The starting design is a 120-residue nanobody (VHH) modelled against a bacterial cupin domain-containing protein. All structures and binding outcomes here are computed predictions, not assay results.

Target sequence: MPLLHATDHQSFDIPGTRFTGLAAPSRGASETATWRLNVQPGTAGTPHRVTREEIFVALSGTAQATLNGEVLDIPAGDTLIVPASSTFALANPYDAPFEAIAIFPVGGEFVVGDAAPFTLPWAR

Starting nanobody: QVQLVESGGGLVQAGGSLRLSCAASGSLKDFYSLGWYRQAPGKQREVVATSFFGLFTSYADSVKGRFTISRDNDKNTVDLQMNNLKPEDTADYYCRAMKARNGTDIKEYWGQGTQVTVSS

Computed backbone of the complex, before any changes:
Amino acid sequence: MPLLHATDHQSFDIPGTRFTGLAAPSRGASETATWRLNVQPGTAGTPHRVTREEIFVALSGTAQATLNGEVLDIPAGDTLIVPASSTFALANPYDAPFEAIAIFPVGGEFVVGDAAPFTLPWAR
Amino acid sequence: QVQLVESGGGLVQAGGSLRLSCAASGSLKDFYSLGWYRQAPGKQREVVATSFFGLFTSYADSVKGRFTISRDNDKNTVDLQMNNLKPEDTADYYCRAMKARNGTDIKEYWGQGTQVTVSS
């Protein structure tokens, strides 16, 4: 069934951020994973590196990204392209929740500090 | 001030198992990264396993499928279950915890280490 119902989505929480898995291999997508994120006000970003290109489509609020050392605001309506091998952090220092859709290739990995690369649970 | 204390090391035969435990004096929920590292004689310290936010885990290739990192928020410990041990796993094992402070200011804490010896 290529249509995925909203009532079947699974959410994953870390402090200040909720991730909601949309498309993933476990749900029938073979090439592209997608998820929604909600970043609460005051949430600090965690620097990490992405192994593949990641795209964010901002839906509401404003986030502050640090991309390869450059600080950028991402207001609702904007799209951010995070190139493969970029160092990236996403924070919300503002007073409203930030919501966005993230798009990432299946098999893309995250690297935090000196740890081994890993895949995201909601993109599997 | 956070203190980390490792336990569970010892001598074990190849193919055996050990469970290391790292007890923290503060709440582990405050740390975004909890991990185990090891240092064999004459080698640099290397990452073994890391847990991020209690949601993501990563493992060195040499231990994948044999080692499992876990946290117990009730006991305030982070544990490393080591199965199918090999002589090359012989090392001092260290617990590391990291928390973010403002911006990119990261504070890290290390335990004193526990020795694991795997005999062939």

Numbering runs sequentially along each chain, not by an antibody scheme. The nanobody leans mainly on CDR2: Phe53 and Leu55 meet target Ile14, while Thr50, Phe52, Phe56 and Ser58 lie along the target loop spanning Val112 to Trp122. Binder Ser58 hydrogen-bonds to the backbone of target Ala116. Target Asp114 takes a hydrogen bond from framework Tyr37 and a salt bridge from CDR3 Arg96, and CDR1 Tyr32 rests on target Thr46.

## Positions 57 and 96

Relative to the starting design, which serves as the reference, aspartate in place of Thr57 with serine in place of Arg96 seems to leave predicted complex formation unaffected. Position 57 gives up a faint touch on target Phe118, and serine loses the salt bridge to target Asp114, while binder Tyr32 gains target Val112. The bridge may be dispensable, but neither change is kept.

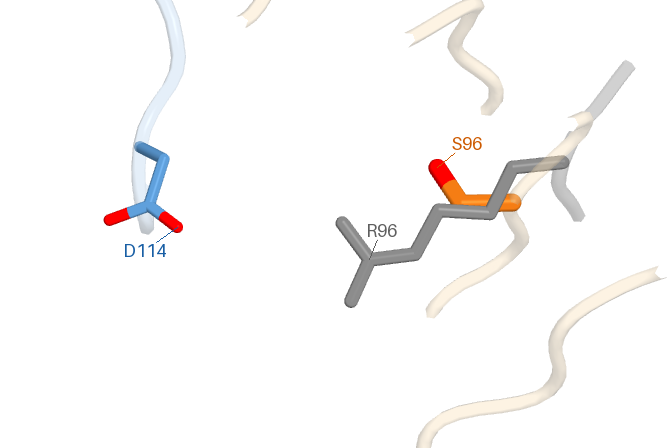
Serine in place of Arg96 near target Asp114, with the old side chain gray, the new one orange and the target blue. Dashes in these pictures mark polar contacts in a single prediction; the text goes by what most predictions agree on, which may be fewer bonds.

## Positions 55 and 56

Computationally, the candidate carrying tyrosine in place of Leu55 and leucine in place of Phe56 binds less favorably than the reference. Leu55 lies against target Ile14, and Phe56 against target Phe118, Leu120, Pro121 and Trp122. The candidate cannot be placed reliably, so what becomes of this nonpolar packing is unknown.

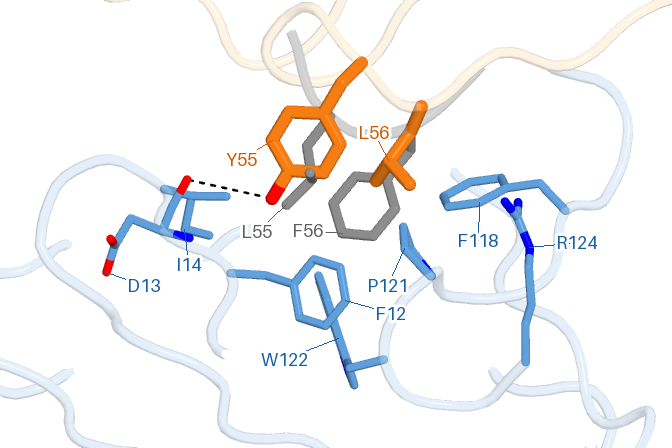
Tyrosine in place of Leu55 and leucine in place of Phe56, with target Ile14, Phe118, Pro121 and Trp122.

## Position 59

With histidine in place of Tyr59, predicted binding stays where it was. Either ring only grazes target Ala116, suggesting that this CDR2 position is peripheral. Tyrosine stays.

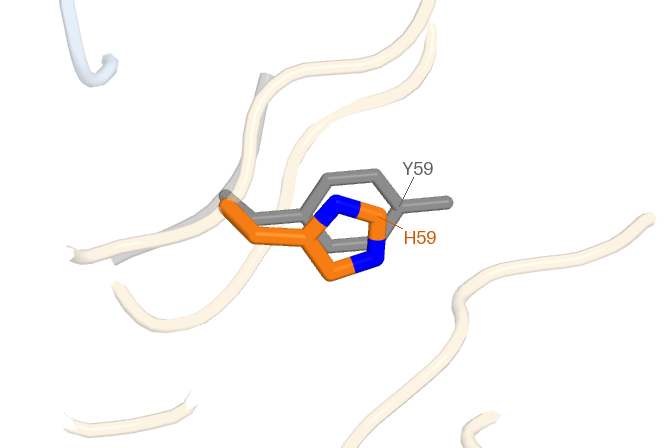
Histidine in place of Tyr59, with no target residue near enough to draw.

## Position 52

Relative to the reference, valine in place of Phe52 seems to favor complex formation in the model. Valine keeps target Val112 and Phe118 but leaves Ala115. Its neighbors adjust: binder Tyr32 gains target Pro47 and Val112, and binder Leu55 gains target Trp122, while binder Phe56 leaves target Leu120, Pro121 and Trp122. A smaller hydrophobic group may let the surfaces settle differently. This candidate becomes the reference.

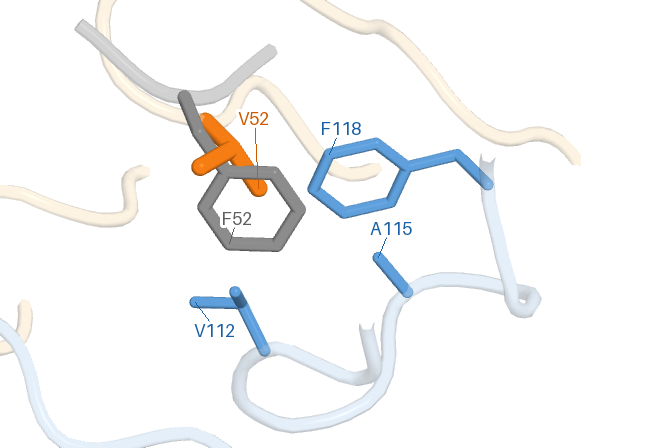
Valine in place of Phe52, with target Val112, Ala115 and Phe118.

## Positions 58 and 104

The candidate carrying asparagine in place of both Ser58 and Thr104 is computed to bind far less favorably than the reference. Ser58 bonds to the target's Ala116 backbone, and CDR3 Thr104 rests on target Thr66 and Thr87. No dependable structure emerges for the candidate, and neither change can be singled out.

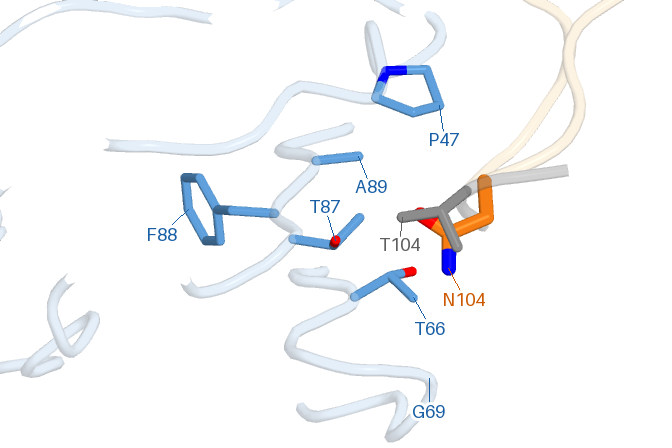
Asparagine in place of Thr104, with target Thr66, Thr87 and Ala89.

## Positions 56 and 104

With glutamate in place of Phe56 and phenylalanine in place of Thr104, predicted binding gets better. Glutamate still lies against target Phe118 and adds a salt bridge to Arg124. The new ring keeps target Thr66 and Thr87 and extends to Pro47, Phe88 and Ala89. Charge pairing, broader nonpolar burial or both could account for the gain. Both changes enter the reference.

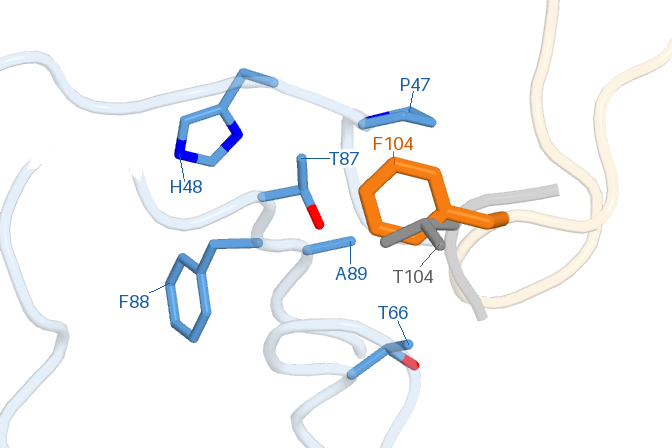
Phenylalanine in place of Thr104, with target Pro47, Thr66, Thr87, Phe88 and Ala89.

## Positions 53 and 104

Relative to the reference, leucine in place of Phe53 with tyrosine in place of Phe104 is predicted to disfavor complex formation. Leucine holds target Ile14 and Thr46 but loses Pro15, and tyrosine retains only target Thr66. Packing thins at both sites, so either could be responsible.

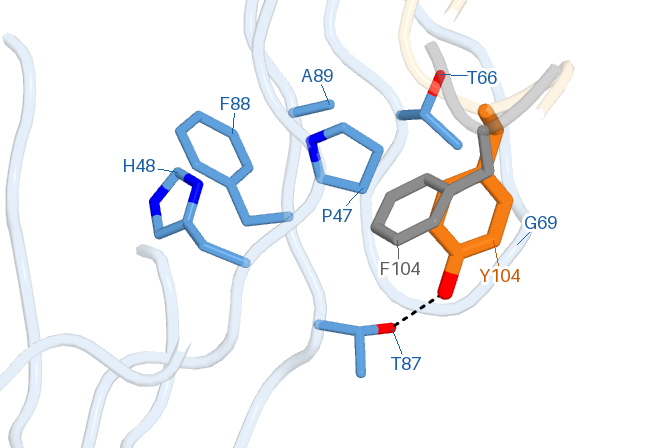
Tyrosine in place of Phe104, with target Pro47, Thr66, Thr87 and Ala89.

## Positions 52 and 103

Computationally, the candidate carrying phenylalanine in place of Val52 and leucine in place of Gly103 binds comparably to the reference. Phenylalanine meets target Val112 and Phe118, as valine does. Where glycine skims the surface, leucine covers target Gln64 to Thr66, Ala89 and Ala91, although binder Ala100 and Phe104 leave target Pro47. Gains and losses may cancel, and the reference stands.

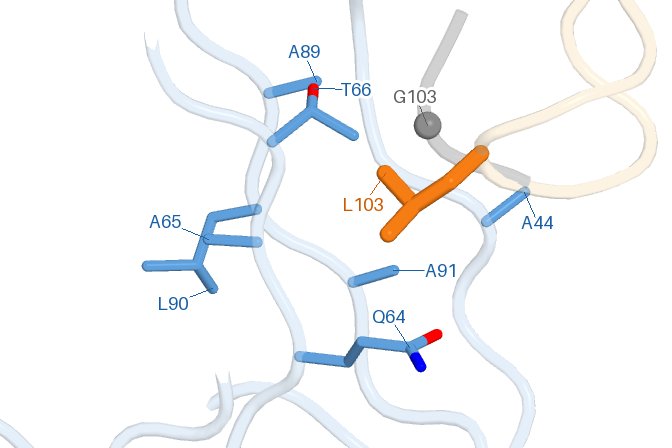
Leucine in place of Gly103, with target Gln64, Thr66, Ala89 and Ala91.

## Position 106

When it comes to methionine in place of Ile106, predicted binding gets worse. Both side chains rest on target Pro47, but binder Ala100 loses that proline and binder Leu55 loses target Ile14. Branched isoleucine may brace CDR3 better than flexible methionine.

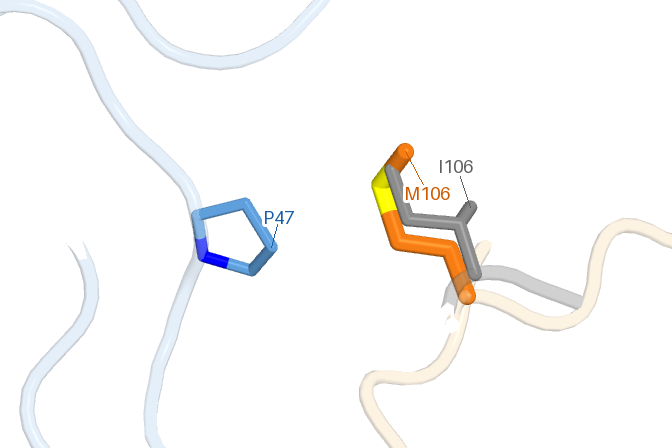
Methionine in place of Ile106, with target Pro47.

## Positions 29 and 102

Relative to the reference, arginine in place of Lys29 with leucine in place of Asn102 seems to favor the modelled complex. Position 29 only brushes target Pro15 either way. Position 102 trades a hydrogen bond to target Gln64 for packing against Gly42 and Pro93. Meanwhile binder Phe104 shifts from target Pro47 and Thr87 toward Gln64, Ala65 and Val71. The contacts point to CDR3 repacking, though neither change is tested alone. Both are carried forward.

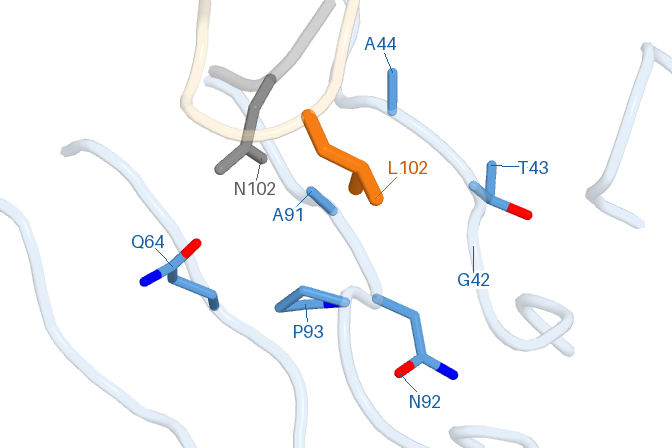
Leucine in place of Asn102, with target Gly42, Gln64 and Pro93.

## Position 53

The candidate carrying tyrosine in place of Phe53 is computed to bind much like the reference. The ring keeps target Ile14, Pro15 and Thr46 and adds a hydrogen bond to Thr46. That bond may only repay the cost of taking a hydroxyl out of water. Phenylalanine stays.

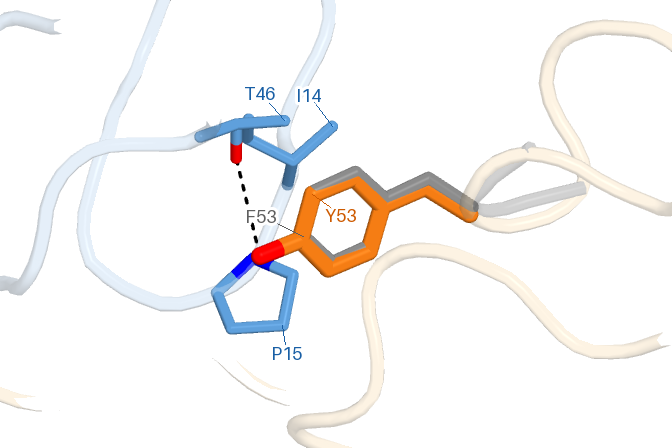
Tyrosine in place of Phe53, with target Ile14, Pro15 and Thr46.

## Positions 53 and 58

With tyrosine in place of Phe53 and methionine in place of Ser58, predicted binding gets much worse. Tyrosine keeps the ring's packing, here without its hydrogen bond. Since it is neutral alone, methionine is the likely cause. Methionine reaches target Phe118 but forfeits the bond to the Ala116 backbone, and binder Val47 leaves target Asp114. Added bulk appears a poor substitute for serine's close polar fit.

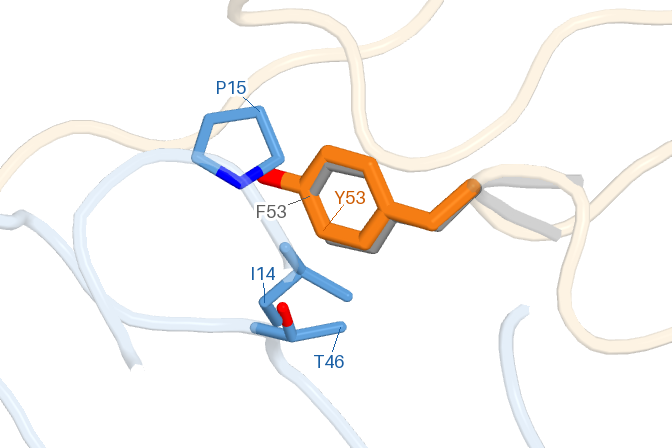
Tyrosine in place of Phe53 in this paired change, with target Ile14, Pro15 and Thr46.

## Positions 52 and 55

Relative to the reference, asparagine in place of Val52 with glycine in place of Leu55 seems to leave predicted complex formation unaffected. Position 52 loses target Val112 and scarcely reaches Phe118, while glycine gives up target Ile14 and Trp122. The contacts do not explain why this costs so little. Neither change is kept.

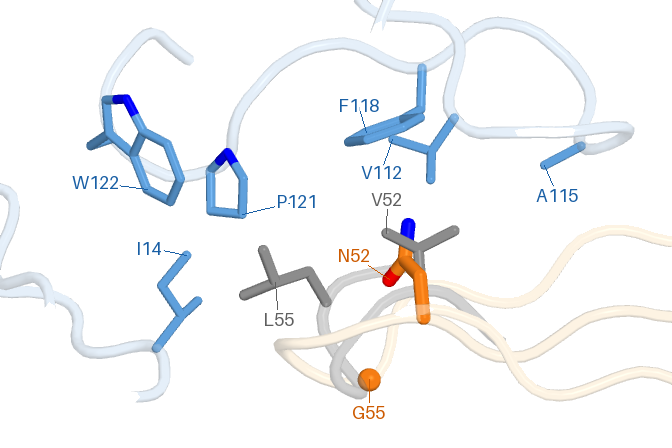
Asparagine in place of Val52 and glycine in place of Leu55, with target Ile14, Val112, Phe118 and Trp122.

## Positions 32 and 102

Computationally, the candidate carrying methionine in place of Tyr32 and phenylalanine in place of Leu102 binds less favorably than the reference. Methionine keeps target Thr46 and Pro47 but loses Val112. The ring at 102 adds target Thr43, Ala44, Ala91 and Asn92, yet binder Phe104 moves off target Gln64, Ala65 and Val71. A wider footprint at one position may come at a neighbor's expense.

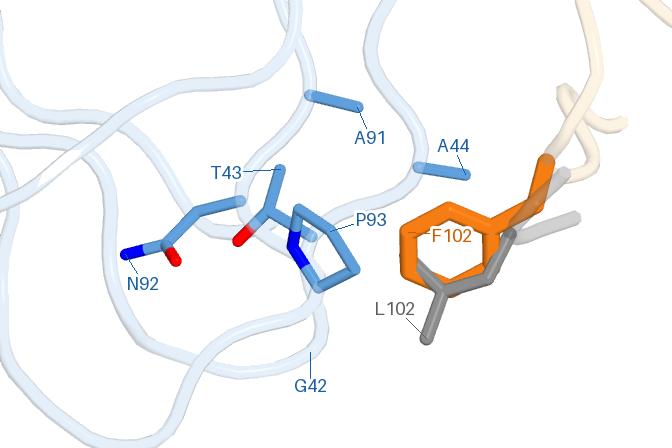
Phenylalanine in place of Leu102, with target Gly42 to Ala44 and Ala91 to Pro93.

## Positions 34 and 104

With isoleucine in place of Leu34 and glycine in place of Phe104, predicted binding gets worse. Neither residue at 34 has a lasting target contact. Glycine removes all of the ring's packing on target Gln64 to Thr66, Val71, Ala89 and Ala91. That is the likelier cause, though an internal effect at 34 remains possible.

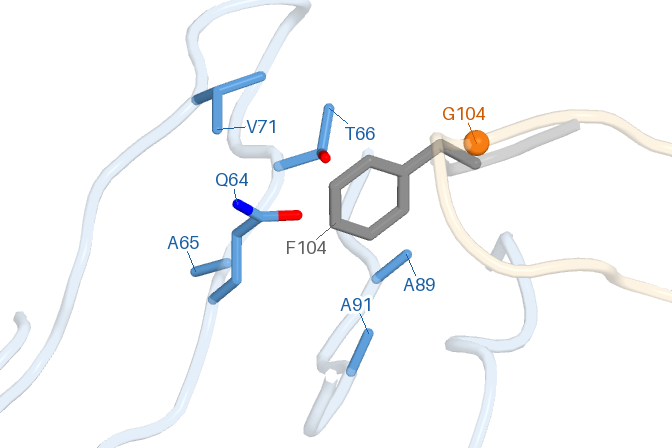
Glycine in place of Phe104, with target Gln64 to Thr66, Val71, Ala89 and Ala91.

## Positions 102 and 104

Relative to the reference, arginine in place of Leu102 with asparagine in place of Phe104 is expected to disfavor complex formation. Arginine leaves target Gly42 and Pro93 without finding a stable partner, and asparagine keeps only target Thr66. These polar side chains seem poorly suited to replace the nonpolar packing.

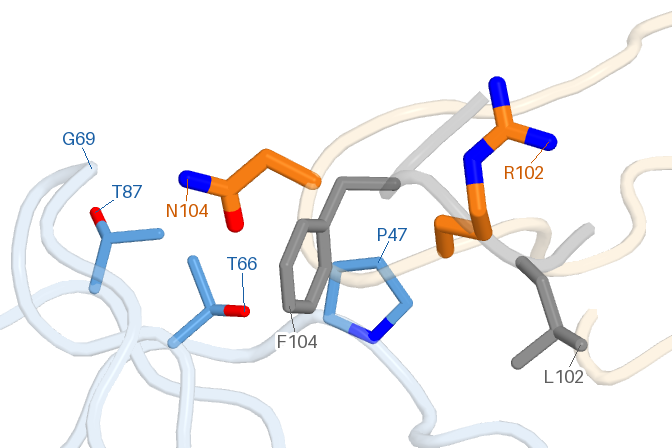
Arginine in place of Leu102 and asparagine in place of Phe104, with the old binder overlaid on the new pose near target Pro47, Thr66 and Thr87.

## Positions 100 and 106

The candidate carrying leucine in place of Ala100 and valine in place of Ile106 is computed to bind far less favorably than the reference. Leucine presses on target Ala44 to Thr46, which alanine only skims, and valine keeps target Pro47. Binder Gly103 gains a backbone hydrogen bond to target Gly45, but binder Tyr32, Ser58 and Leu102 each lose some packing. Bulk at 100 may unseat the nanobody, though shortening residue 106 could also matter.

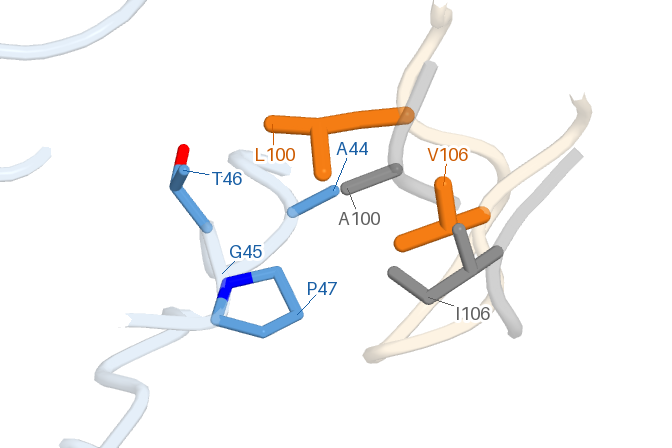
Leucine in place of Ala100 and valine in place of Ile106, with target Ala44 to Pro47.

## Positions 56 and 104 revisited

With threonine in place of Glu56 and tyrosine in place of Phe104, predicted binding stays about where it was. Threonine keeps target Phe118 without the Arg124 salt bridge, and tyrosine covers a smaller, shifted patch of target Pro47, Thr66 and Ala89. The bridge thus appears nonessential, and tyrosine tolerable in this setting. The reference is unchanged.

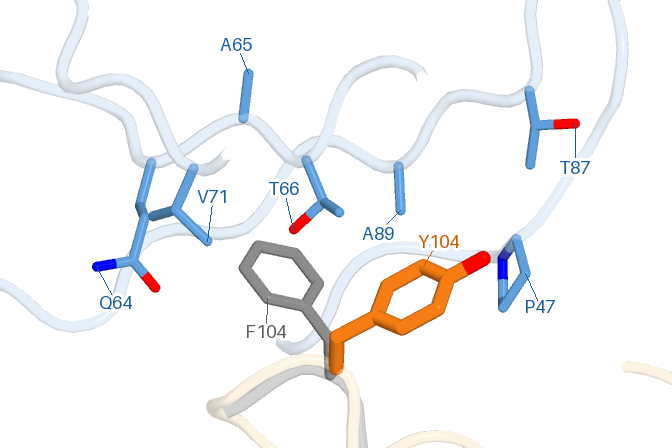
Tyrosine in place of Phe104, with target Pro47, Gln64, Thr66, Val71 and Ala89.

## The best design and what the target favors

The best design carries arginine in place of Lys29, valine in place of Phe52, glutamate in place of Phe56, leucine in place of Asn102 and phenylalanine in place of Thr104. Its predicted binding is far better than the starting design's, and its interface is modelled with confidence.

Final nanobody: QVQLVESGGGLVQAGGSLRLSCAASGSLRDFYSLGWYRQAPGKQREVVATSVFGLETSYADSVKGRFTISRDNDKNTVDLQMNNLKPEDTADYYCRAMKARLGFDIKEYWGQGTQVTVSS

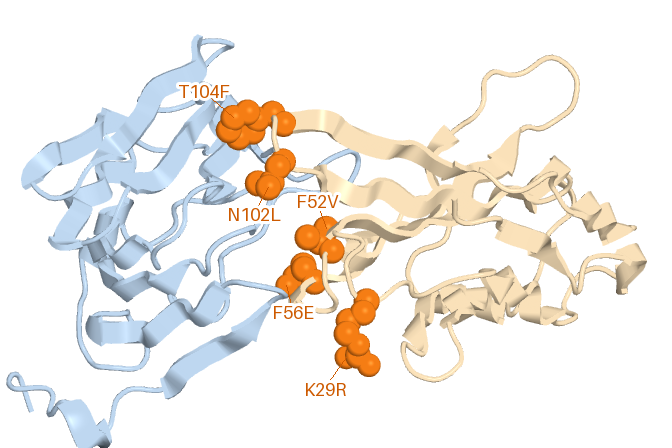
The whole final complex, with the target pale blue, the binder pale orange and the side chains that differ from the start as orange spheres.

The predictions favor a nonpolar CDR3 face: an aromatic ring at 104 over the target strands around Thr66 and Ala89, leucine at 102 against target Gly42 and Pro93, and isoleucine at 106 on target Pro47. In CDR2 they favor an aromatic ring at 53 against target Ile14 and Pro15, and a small serine at 58 bonding to the target's Ala116 backbone. Valine at 52 improves on phenylalanine as a lone change, although that position tolerates other residues in combination. The salt bridges to target Asp114 and Arg124 appear negotiable.

The clearest things to avoid are methionine at binder positions 58 and 106. Paired changes also caution against asparagine at 58, bulk at 100, arginine or phenylalanine at 102, and glycine or asparagine at 104. An added contact or hydrogen bond does not by itself improve predicted binding, especially when neighboring residues lose their packing.